# Reading a minibinder's interface with urease subunit gamma

The starting design is a 93-residue minibinder that lays its third and fourth helices against a helical face of urease subunit gamma from Proteus hauseri. All complexes here are modelled, and the binding outcomes drawn from them are predictions, not measurements.

Target sequence: MELTPREKDKLLLFTAGLVAERRLAKGLKLNYPESVALISCAIMEGAREGKTVAQLMSEGRAVLTAEQVMEGIPEMIKDIQVECTFPDGTKLVSIHDPIV

Starting binder: SKNQELIQAIRDHIRAIAGMPHAGNPALRKLRVRLEEIAERLERGEVEFVEAAYQTMRATMDAMKGLSEEDADQLYDLMVEFVRRAIEIAENH

Binder Val50, Tyr54, Met61, Val83 and Ile87 cover a largely nonpolar strip formed by target Leu11, Leu12, Phe14, Thr15 and Leu18. Salt bridges border it: binder Lys2 with target Glu7, binder Arg58 with target Glu21, binder Asp73 with target Arg22 and Lys26, and binder Glu91 with target Lys8. Each trial makes replacements in the best binder so far, the parent sequence, and is compared with it.

## Around target Glu7

Trial 1, V50M, leaves the modelled interface about as good as before. Binder Val50 rests against target Glu7, Lys10 and Phe14, and methionine also reaches Leu11. The extra reach brings no clear benefit, so valine stays.

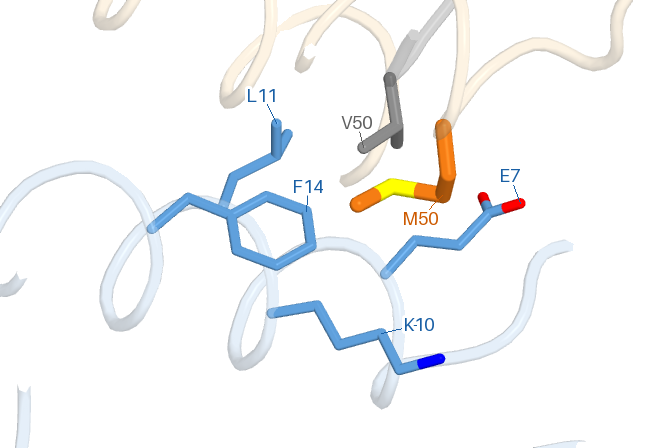
V50M beside target Glu7, Lys10, Leu11 and Phe14, with the old side chain gray, the new one orange and target residues blue. The close-ups each come from a single predicted structure, whose polar contacts are dashed; a bond that most other predictions lack is treated as absent in the text.

Trial 2 combines V50D and Y76V for a large predicted loss. The binder cannot be placed reliably, leaving only the old contacts as clues. Aspartate may clash in charge with target Glu7, while valine may fall short of target Arg22, which the tyrosine touches. Neither is kept.

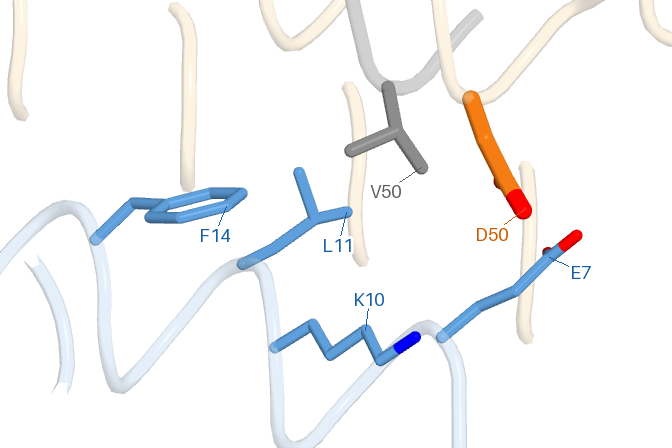
V50D with target Glu7, Lys10, Leu11 and Phe14.

With K2N in trial 3, the modelled interaction gets weaker, and lysine stays. The new placement is uncertain, but neutral asparagine cannot reproduce binder Lys2's salt bridge to target Glu7, which plausibly helps position this parent sequence.

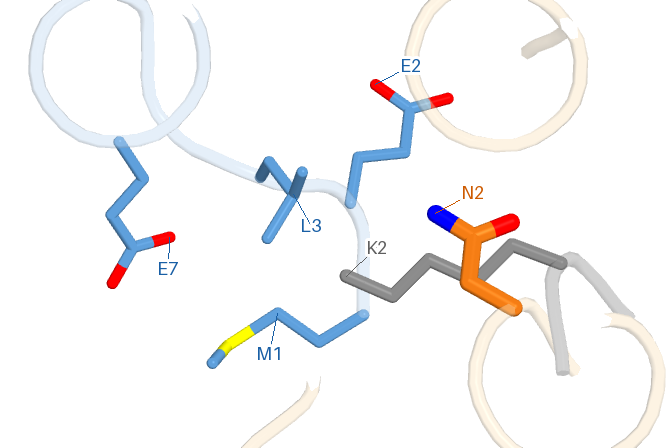
K2N with target Met1, Glu2, Leu3 and Glu7.

## Helix 3 and the target's glutamates

Trial 4 makes R58E and A90E, and the modelled interface deteriorates sharply. No dependable arrangement emerges, and both are dropped. Repulsion is a reasonable guess at either site, since binder Arg58 pairs with target Glu21 and binder Ala90 lies near target Glu7.

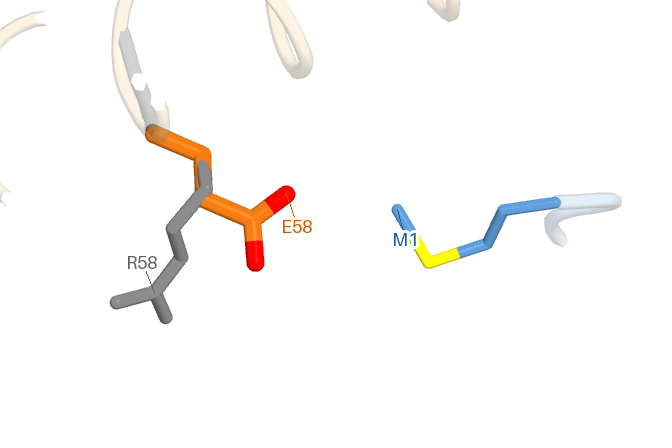
R58E with target Met1, the old binder superimposed on the new pose.

Y54F and E69D, in trial 5, give a predicted loss and are set aside. Phenylalanine lacks the hydroxyl that bonds to target Glu45, and it contacts target Lys10, Leu11, Phe14 and Arg48. The binder shifts, and its Lys2 and Val50 lose their contacts with target Glu7. Binder position 69 has no stable partner before or after, but that does not prove Y54F responsible.

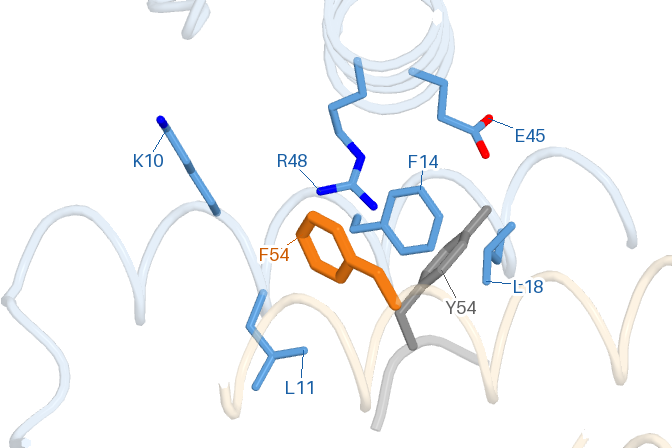
Y54F with target Lys10, Leu11, Phe14, Leu18, Glu45 and Arg48.

## The middle of the target helix

Trial 6 pairs Y76L with V80L, and the modelled interface improves. Binder Leu76 only grazes target Arg22, where tyrosine lies firmly, and binder Leu80 just reaches target Thr15. Elsewhere, binder Tyr54 gains target Cys41, binder Met57 gains target Phe14, and binder Glu69 pairs with target Lys26. The benefit may therefore come from how the helices settle. Both leucines enter the parent sequence.

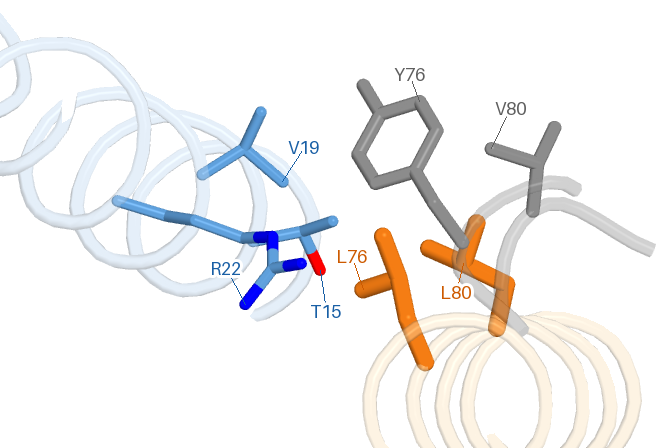
Y76L and V80L with target Thr15, Val19 and Arg22.

In trial 7, Y54K with M57V weakens the modelled interaction. Binder Lys54 forms a salt bridge with target Glu45 but sits near the like charge of target Arg48, which may offset it. Binder Val57 still touches target Phe14, while binder Val50 loses that ring and binder Arg58 loses a bridge to target Glu45. The pair is discarded.

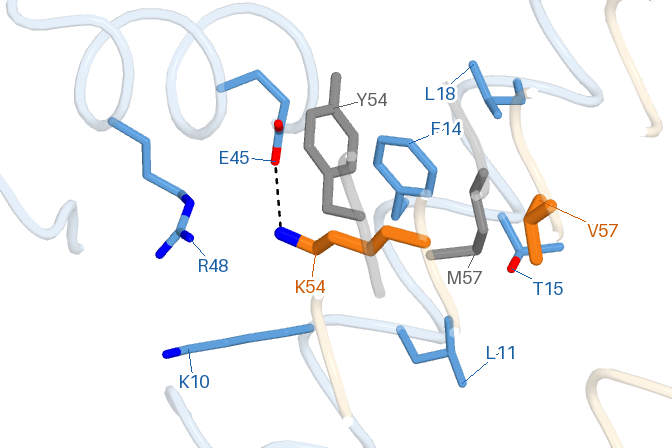
Y54K and M57V with target residues including Phe14, Glu45 and Arg48.

R58I and M61A bring a large predicted loss in trial 8 and are not kept. There is no trustworthy new pose to inspect. Isoleucine cannot replace the arginine's bridges to target Glu21 and Glu45, and alanine lacks methionine's reach toward target Leu18 and Arg22, so either could matter.

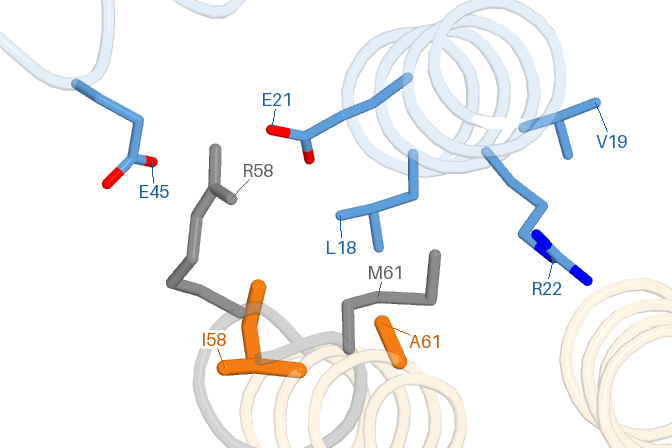
R58I and M61A with target Leu18, Val19, Glu21, Arg22 and Glu45.

## Along helix 4

Trial 9 introduces I87L and A90S, and the modelled interface deteriorates. Binder Leu87 retains target Lys8, Leu11 and Leu12, and binder Ser90 adds a hydrogen bond to target Glu7, so the local contacts do not explain the result. The cost may lie farther off, where binder Val50 leaves target Phe14 and binder Met61 leaves target Arg22. The parent sequence stands.

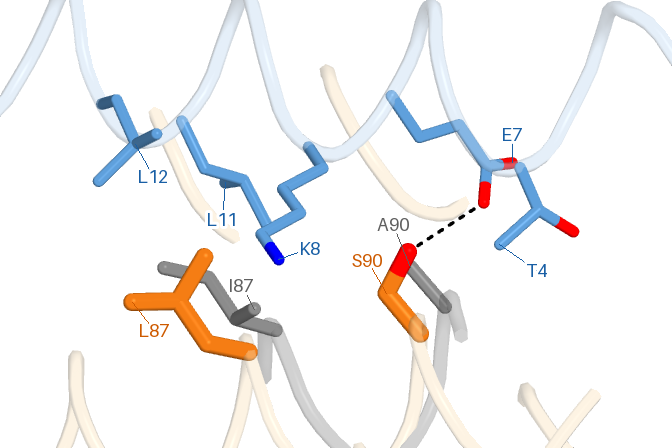
I87L and A90S with target Thr4, Glu7, Lys8, Leu11 and Leu12.

For E69D with I87V, trial 10 returns a predicted loss, and neither carries forward. Each side chain is one carbon shorter. Binder Asp69 gives up the bridge to target Lys26, and binder Val87 misses target Leu12, suggesting that reach matters at one or both sites.

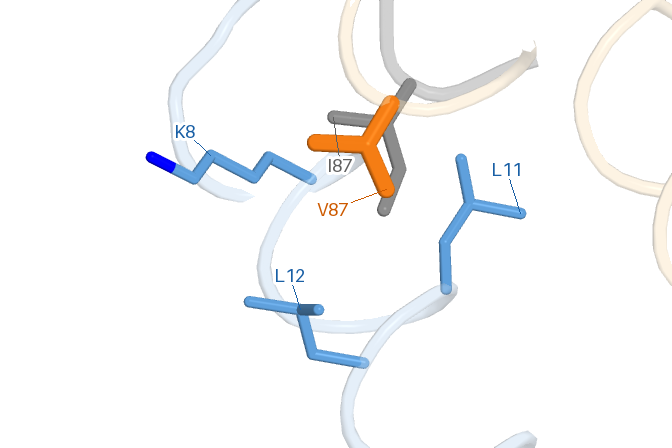
I87V with target Lys8, Leu11 and Leu12.

Trial 11 is V83A alone, and the modelled interaction gets stronger. In this parent sequence valine only brushes target Thr15, whereas alanine sits against it. A smaller side chain probably lets the helix approach more closely, consistent with binder Ala90 now meeting target Glu7. Ala83 is adopted, despite lost contacts from helix 3 to target Cys41 and Phe14.

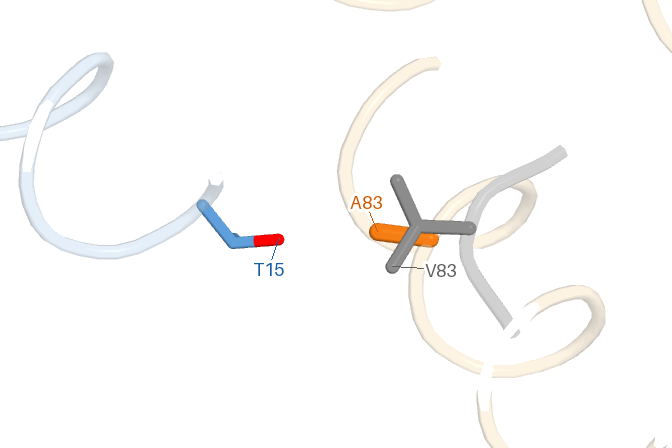
V83A with target Thr15.

Trial 12 joins K2M to I87V and yields a predicted loss. Methionine cannot form the salt bridge to target Glu7, and binder Val87 keeps target Leu11 and Leu12 but misses Lys8. Valine again covers less than isoleucine, though its effect is not isolated. Both are dropped.

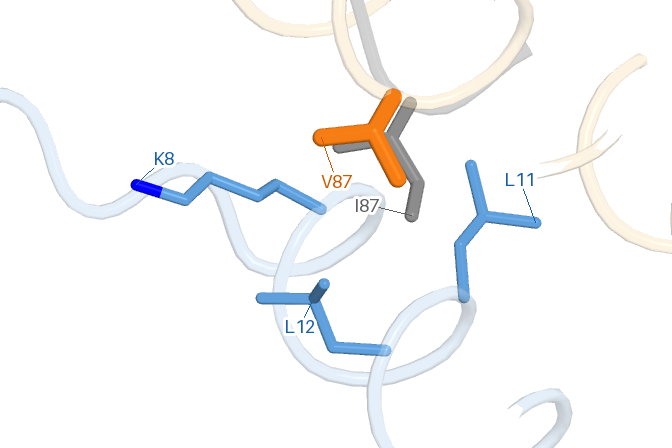
I87V beside target Lys8, Leu11 and Leu12.

With E69W and A90R in trial 13, the modelled interface deteriorates badly, and the parent sequence is retained. The binder's position is unresolved. Tryptophan removes the charge that pairs with target Lys26, and arginine may be too bulky where alanine fits against target Glu7 and Lys8.

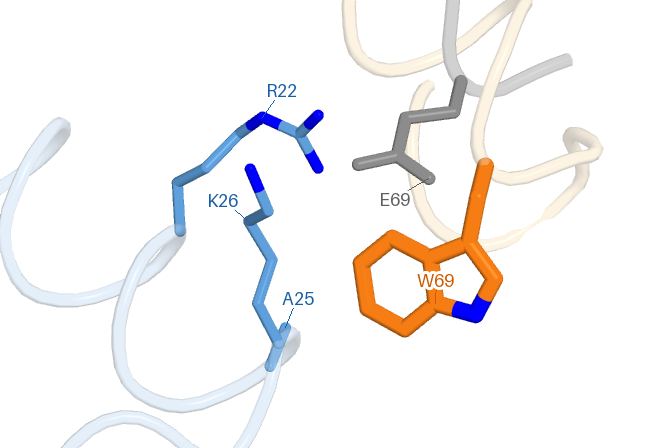
E69W with target Arg22, Ala25 and Lys26.

## Between target Phe14 and Arg48

Trial 14 combines K2H and Y54F for a predicted gain, and both join the parent sequence. Binder His2 only skims target Glu7. Binder Phe54 gives up target Glu45 and Leu18 but nestles among target Lys10, Leu11, Phe14, Met44 and Arg48, while binder Met57 regains target Phe14. Broader nonpolar packing may outweigh the lost polar bonds. Y54F also appears in trial 5's loss, so its value may depend on the accompanying replacement or the altered helix 4.

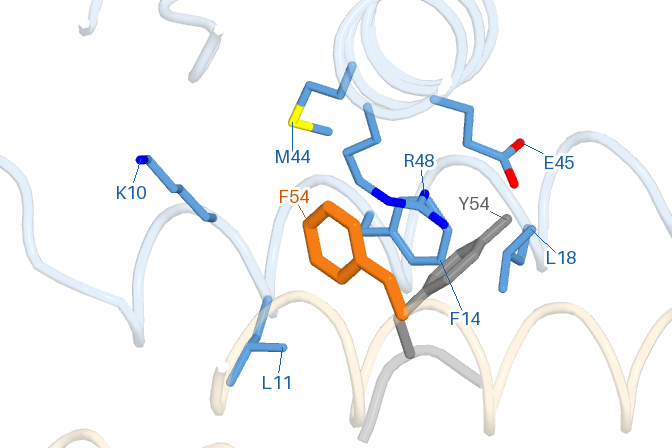
Y54F with target Lys10, Leu11, Phe14, Leu18, Met44, Glu45 and Arg48.

Q55W, in trial 15, makes the modelled interaction weaker and is rejected. Neither side chain touches the target consistently, so the effect looks indirect. The bulky ring may disturb its neighbours: binder Glu51 loses its bridge to target Arg48, and binder Phe54 loses target Met44.

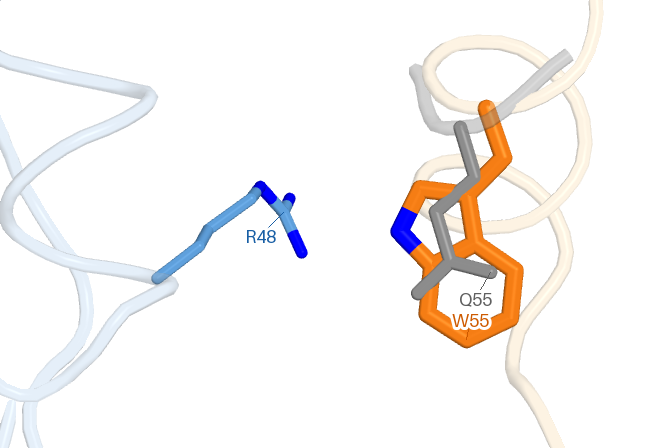
Q55W with target Arg48.

Trial 16 makes V50N and A53Y, with a predicted loss. Binder Asn50 and Tyr53 add hydrogen bonds to target Glu7 and Thr15, respectively. However, binder Ala83 loses target Thr15, binder Met79 loses target Leu18, and binder Asp62 approaches the like charge of target Glu21. Tyrosine may crowd helix 4 away from the target. Neither replacement is kept.

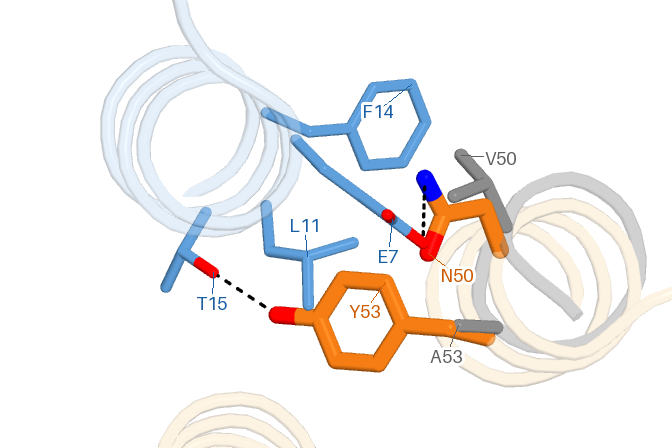
V50N and A53Y with target Glu7, Leu11, Phe14 and Thr15.

## The whole interface

The best design comes from trial 14 and carries K2H, Y54F, Y76L, V80L and V83A. It shows a large predicted gain over the start, with moderate confidence in the modelled interface.

Final binder: SHNQELIQAIRDHIRAIAGMPHAGNPALRKLRVRLEEIAERLERGEVEFVEAAFQTMRATMDAMKGLSEEDADQLLDLMLEFARRAIEIAENH

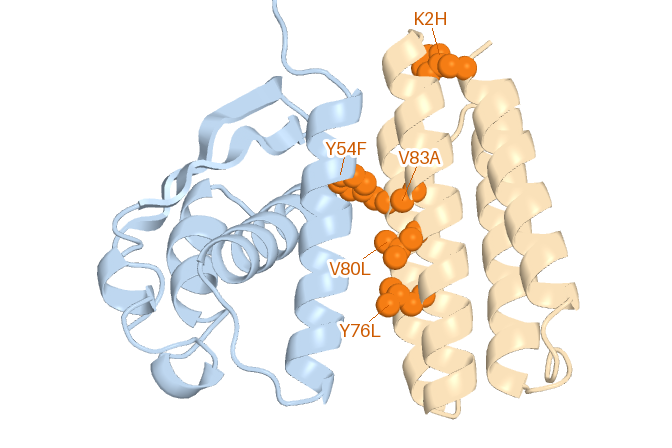
The final complex, with the target pale blue, the binder pale orange and side chains that differ from the start as orange spheres.

The predictions favor a nonpolar centre: binder Phe54 and Met57 on target Phe14, binder Met61 and Met79 on target Leu18, and binder Ile87 across target Lys8, Leu11 and Leu12. On binder helix 4, they favor the leucine pair at 76 and 80 and a small alanine at 83, and probably at 90 too.

At the edges they favor complementary charges: binder Glu51 for target Arg48, binder Arg58 for target Glu21 and Glu45, binder Asp73 for target Arg22 and Lys26, and binder Glu91 for target Lys8.

They argue against tryptophan at binder position 55 and, less certainly because those replacements come in pairs, against acids facing the target's glutamates, shorter side chains at 61 and 87, and bulk at 53 or 90. In these models, an added hydrogen bond or salt bridge does not make up for disturbed packing around it.